Nanobody mutations against a putative lactose-specific phosphotransferase IIA component

The target is the putative lactose-specific phosphotransferase enzyme IIA component from Amygdalobacter.

Target sequence: MDDLELIFCQIIAQAGTAKSNYIEAMRCAREADFAKAESLINEANPAFMKAHEAHRELLVKEADGEKIPFSLLLMHAEDQLNSAEIFKTISEETLATMCTLLAKK

Starting nanobody, numbered sequentially along the chain: EVQLVESGGGLVQAGESLRLSCAASGSTSEFDVTGWYRQPPGKQREGVAAINRTGNTEYAESVKGRFAISKANAKNTVYLQMNSLRPEDTAVYYCKVLLGAAEYWGQGTQVTVSS

All structures and outcomes here are predicted by a model, and none is measured.

1. The candidate carries binder mutations G35I in CDR1 and A50F in CDR2. G35 only grazes target L72, while A50 rests against target F70 and L72. Computed binding goes down sharply from the starting design. The model cannot place the nanobody reliably, so there are no new contacts to read. Both mutations put bulk where there was little, and crowding around L72 is a plausible cause.

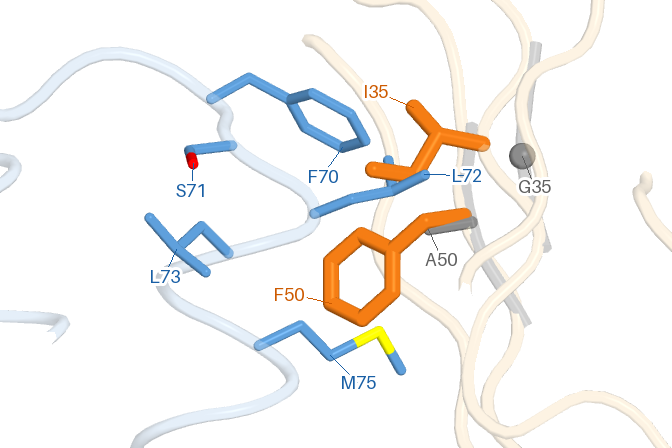
Binder G35I and A50F, overlaid on the earlier pose near target F70, L72 and M75, with old side chains gray, new ones orange and target residues blue. Only one of the repeated predictions is pictured each time, with dashes for its possible hydrogen bonds; the description keeps to bonds found in a majority of the models.

2. Binder T34M changes a CDR1 residue that brushes target L72, and E103Q changes a CDR3 residue with no consistent target contact. The pair is predicted to improve binding, making this the working design. M34 stays marginal, but Q103 now lies against target L73. Binder E58 also gains contact with target F70, and the binder G100 backbone hydrogen-bonds to target H76. A neutral amide may sit more easily beside leucine than a carboxylate does, though M34 could contribute too.

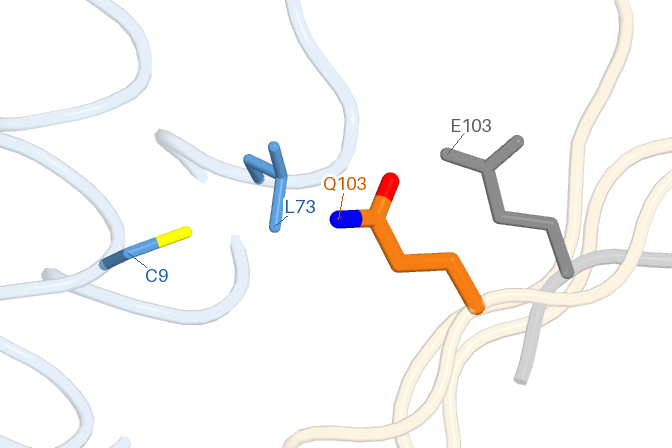
Binder E103Q beside target C9 and L73.

3. Next come binder D32L in CDR1 and N52Y in CDR2. D32 leans on target H76, and N52 contacts target M75 while hydrogen-bonding to target D79. Computed binding falls far below that of the working design, and no dependable pose emerges. Both sites trade a small polar group for a larger, more hydrophobic one, which may suit H76 and D79 poorly.

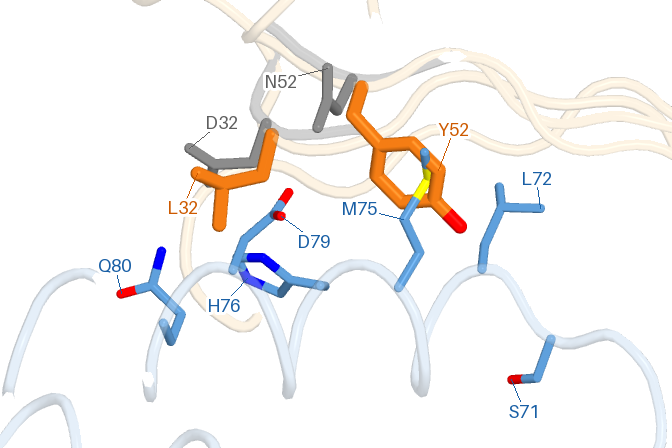
Binder D32L and N52Y, overlaid on the earlier pose near target M75, H76 and D79.

4. This candidate makes two CDR2 mutations, A50N and T57I. Binder A50 sits against target F70 and L72, whereas T57 just reaches target M75. Together they are predicted to impair binding severely, leaving the pose uncertain. Asparagine would press a larger, polar group against hydrophobic side chains, a likely cost, although T57I is not tested separately.

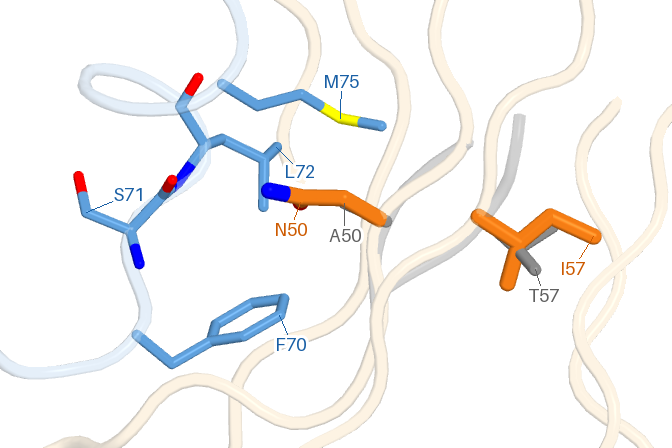
Binder A50N and T57I, overlaid on the earlier pose near target F70, L72 and M75.

5. Binder E58I and Y59F alter neighbors in CDR2. E58 touches target F70 and M75 but lies near the like charge of target E78, and Y59 skims F70. Computed binding goes up, and both mutations enter the working design. I58 keeps the F70 and M75 contacts, F59 remains peripheral, and binder framework residue Y37 gains contact with F70. Relief of the repulsion from E78 is a reasonable explanation, though the share due to F59 is unknown.

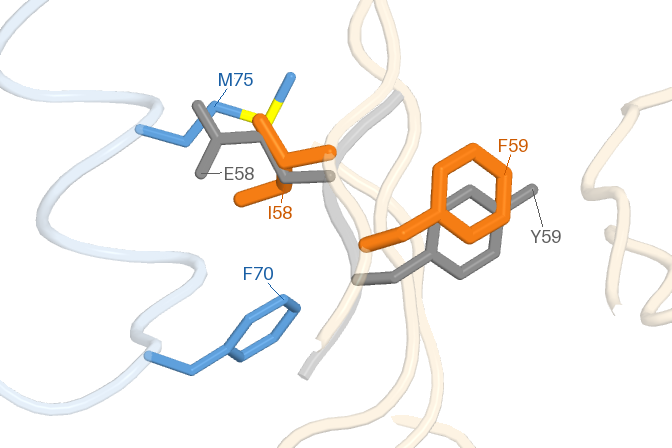
Binder E58I and Y59F beside target F70 and M75.

6. N52S and I58A shorten two binder side chains that touch target M75. N52 also hydrogen-bonds to target D79, and I58 also meets target F70. A steep drop in computed binding follows, with no trustworthy placement of the nanobody. Serine may be too short to reach D79, and alanine would cover less of the hydrophobic surface.

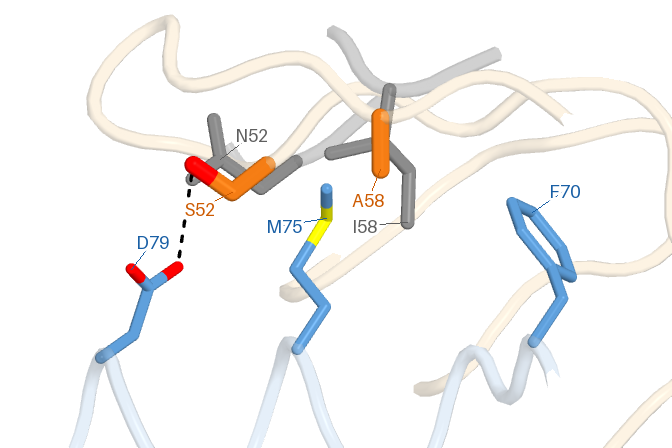
Binder N52S and I58A near target F70, M75 and D79.

7. Binder N56G removes a CDR2 side chain at the edge of target M75, and I58V trims the one lying on target F70 and M75. Computed binding goes down by a wide margin. Yet V58 keeps both partners and G56 still grazes M75, so the contacts do not explain the loss. Glycine might make the loop too flexible.

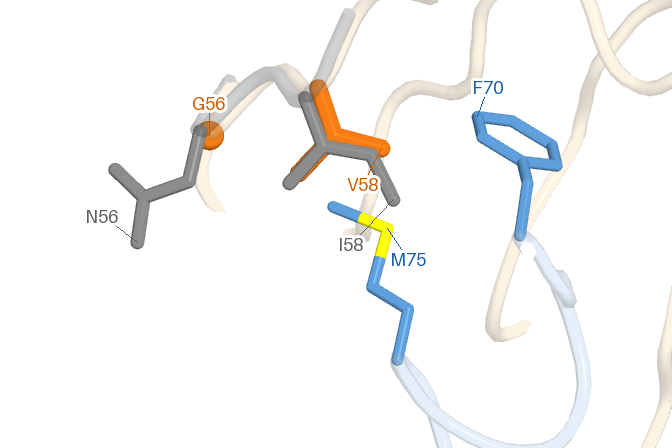
Binder N56G and I58V beside target F70 and M75.

8. Two binder glycines are mutated, through G35N and, in CDR3, G100D. G35 lies at the fringe of target L72, and G100 touches target H76 lightly, through its backbone. The combination is predicted to impair binding heavily, and the model settles on no reliable pose. Either site may lack room for a side chain or need backbone angles that favor glycine.

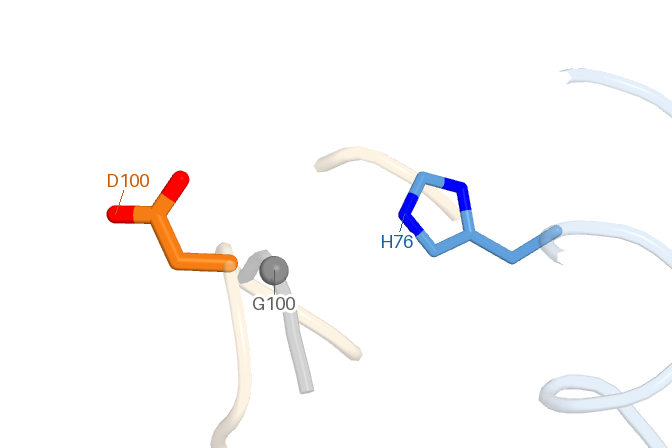
Binder G100D, overlaid on the earlier pose near target H76.

9. The candidate pairs binder N52F with T57V. N52 contacts target M75 and hydrogen-bonds to target D79, while T57 makes only a glancing contact with M75. Computed binding drops a long way, and the pose becomes unreliable. Phenylalanine cannot supply the bond to D79 and may be too large. However, T57V removes a hydroxyl, as T57I did, so position 57 is also suspect.

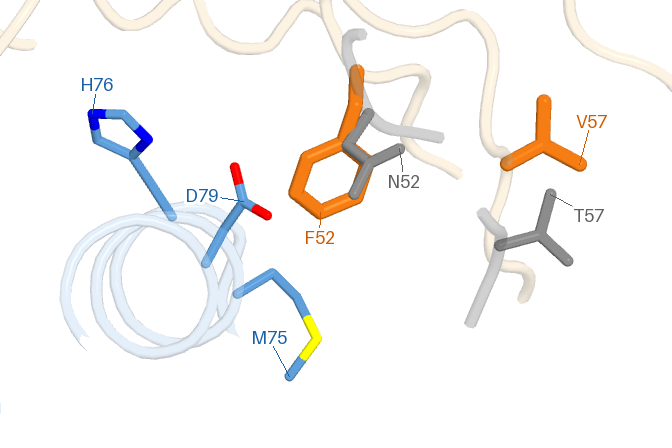
Binder N52F and T57V near target M75, H76 and D79.

10. Binder M34F and I58F introduce aromatic rings. M34 has minimal contact with target L72, and I58 rests on target F70 and M75. Computed binding goes down. F34 remains marginal, while F58 loses M75 and only brushes F70. The rigid ring probably fits this surface less well than isoleucine, though F34 could also disturb the nanobody's own packing.

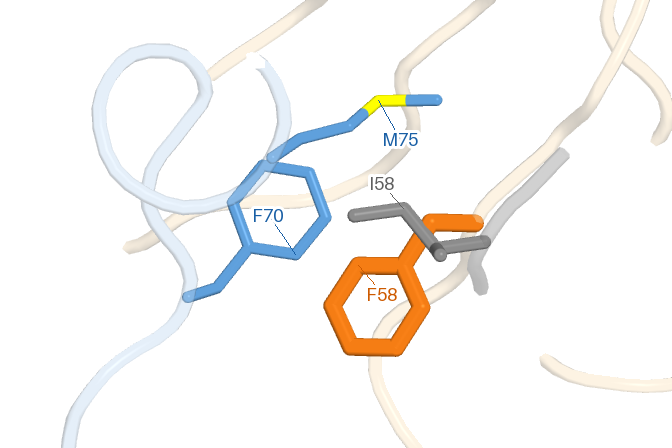
Binder I58F beside target F70 and M75.

11. Here the binder mutations are F59W and, in CDR3, V97F. F59 skims target F70, and V97 has no regular partner on the target. They are predicted to impair binding. W59 still only skims F70, and F97 finds no lasting contact. The interface offers no explanation, so the extra bulk may act within the nanobody.

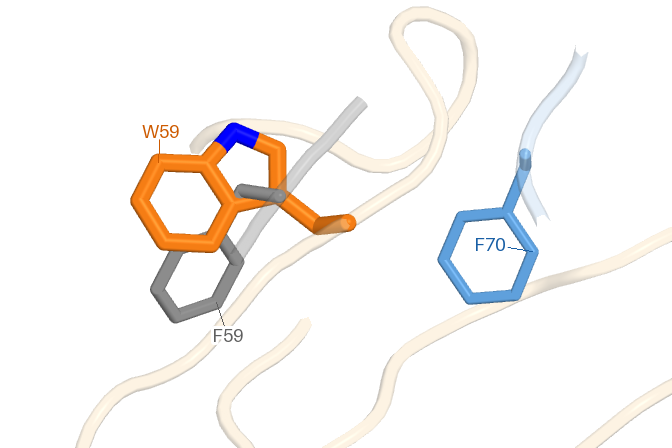
Binder F59W beside target F70.

12. Binder I58K is combined with L98V in CDR3. I58 contacts target F70 and M75, and L98 nestles against target L72, L73 and H76. Computed binding goes up, so this candidate becomes the working design. V98 keeps the same partners, K58 keeps F70 but leaves M75, and binder D32 gains a hydrogen bond to H76. The shorter valine may let H76 settle closer to D32. Lysine could also suit the acidic surface around target E78, but no salt bridge appears, and neither mutation is isolated.

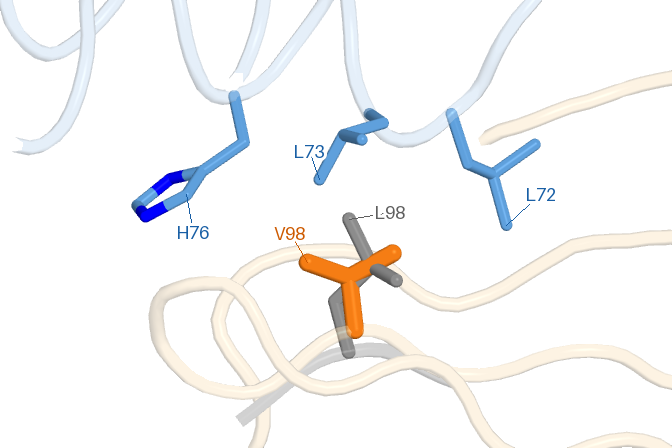
Binder L98V beside target L72, L73 and H76.

13. The mutations are binder N52L and V98Q. N52 touches target M75 and hydrogen-bonds to target D79, while V98 lies against target L72, L73 and H76. Against the working design, computed binding declines. L52 touches D79 without a hydrogen bond and loses M75. Q98 keeps the leucines but loses H76, and the hydrogen bond from binder D32 to H76 disappears. Binder A50 gives up L72 and gains M75, and binder Y37 switches its hydrogen bond from the backbone of target L72 to that of F70. Leucine beside a charge and an amide beside leucines both look mismatched, and the interface seems to shift in response.

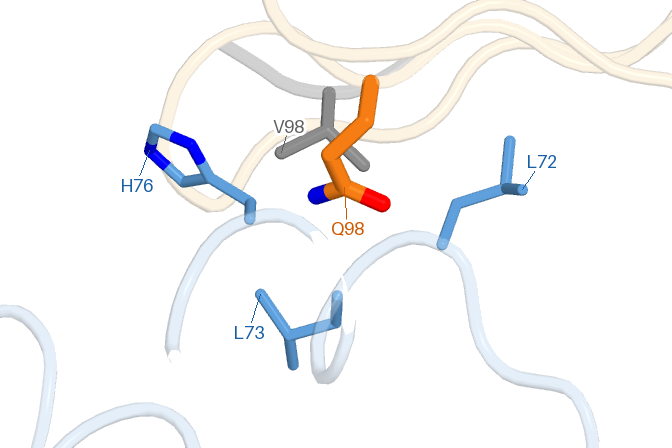
Binder V98Q beside target L72, L73 and H76.

14. This candidate revisits binder G35I and F59W, at positions that lightly touch target L72 and F70, respectively. Computed binding goes down drastically, and no credible pose remains. F59W kept a pose in candidate 11, whereas both candidates with G35I lack one. That points toward crowding at position 35, although the partner mutations differ.

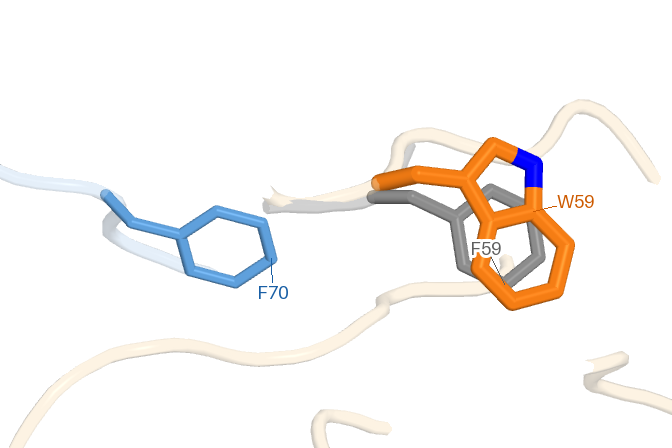
Binder F59W, overlaid on the earlier pose near target F70.

15. Binder D32N and G35Y both fall in CDR1. D32 rests on target H76 and hydrogen-bonds to it, and G35 grazes target L72. This pair is predicted to impair binding greatly, with the nanobody's placement unresolved. Tyrosine probably cannot fit beside L72, and removing the charge at 32 may weaken the pairing with H76.

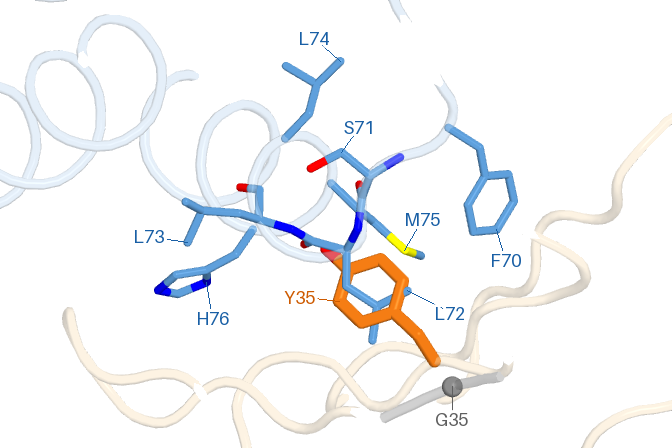
Binder G35Y, overlaid on the earlier pose near target F70, L72 and M75.

16. Binder D32E lengthens the side chain that hydrogen-bonds to target H76. G100K adds a side chain where glycine brushes target I12, L73 and H76. Computed binding goes down. E32 still touches H76 but loses the hydrogen bond, while K100 bonds to H76 through its backbone. Keeping the charge at 32 is apparently not enough, and aspartate's shorter reach may matter, though K100 could share the cost.

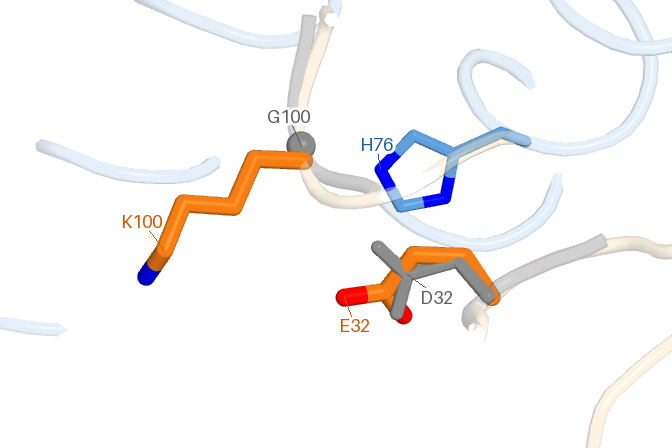
Binder D32E and G100K beside target H76.

17. The candidate combines binder D32S and G35A. D32 contacts and hydrogen-bonds to target H76, and G35 sits just within reach of target L72. The result is a large fall in computed binding, without a reliable pose. Serine may not reach H76, and even a methyl group may be too much at 35. Either could account for the loss.

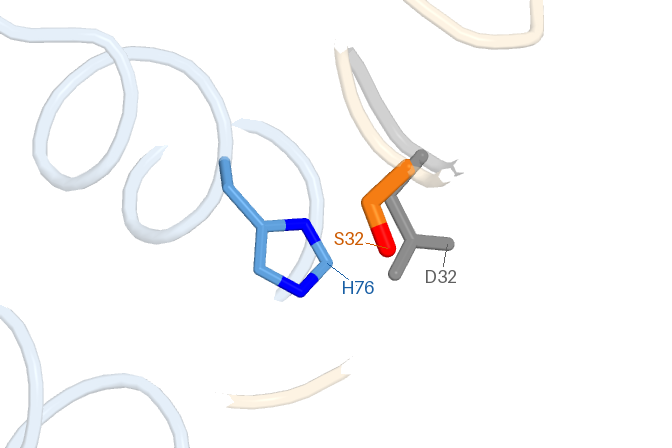
Binder D32S near target H76.

The best design overall is candidate 12, which carries T34M, E58K, Y59F, L98V and E103Q. Its modelled interface is confident, and its computed binding is far above that of the start.

Final nanobody sequence: EVQLVESGGGLVQAGESLRLSCAASGSTSEFDVMGWYRQPPGKQREGVAAINRTGNTKFAESVKGRFAISKANAKNTVYLQMNSLRPEDTAVYYCKVVLGAAQYWGQGTQVTVSS

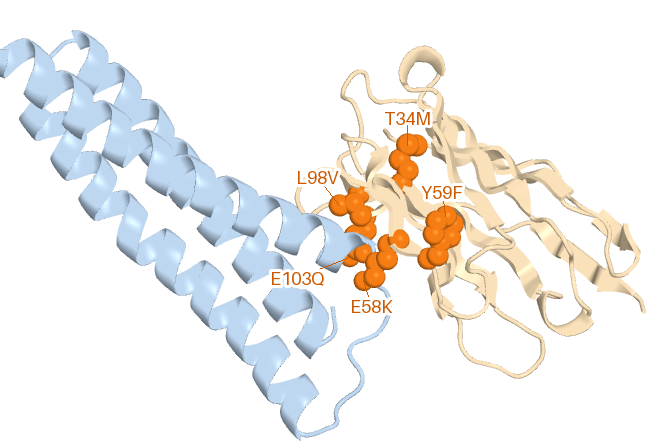
The final complex, with the target pale blue, the binder pale orange and side chains that differ from the start as orange spheres.

The predictions favor a binder that fits closely around the target's hydrophobic patch, formed by loop residue F70 and helical L72, L73 and M75. L72 is central, meeting binder V33, Y37, A50, K96 and V98, with Y37 also hydrogen-bonding to its backbone. Small residues appear to suit this region: glycine at 35, alanine at 50 and a compact hydrophobic side chain such as valine at 98. Binder V33, Y37 and K96 are never mutated, so their alternatives are unknown.

Around that patch, the favored binder side chains are polar and of the right length. D32 hydrogen-bonds to target H76, N52 to target D79, and Q103 to target E5 while lying against L73. At binder position 58, the predictions favor a side chain that covers F70 without bringing negative charge near target E78. Lysine and isoleucine both appear in improved candidates, while alanine, valine and phenylalanine appear only in poorer ones.

The predictions argue against any side chain at binder position 35, larger residues at 50, and replacing D32 or N52. Added aromatic bulk at 34, 59 or 97 and changes to N56, T57 or G100 also accompany lower computed binding. Because every mutation comes with a partner, these preferences are inferences, firmest at 32, 35 and 52, where several different replacements point the same way.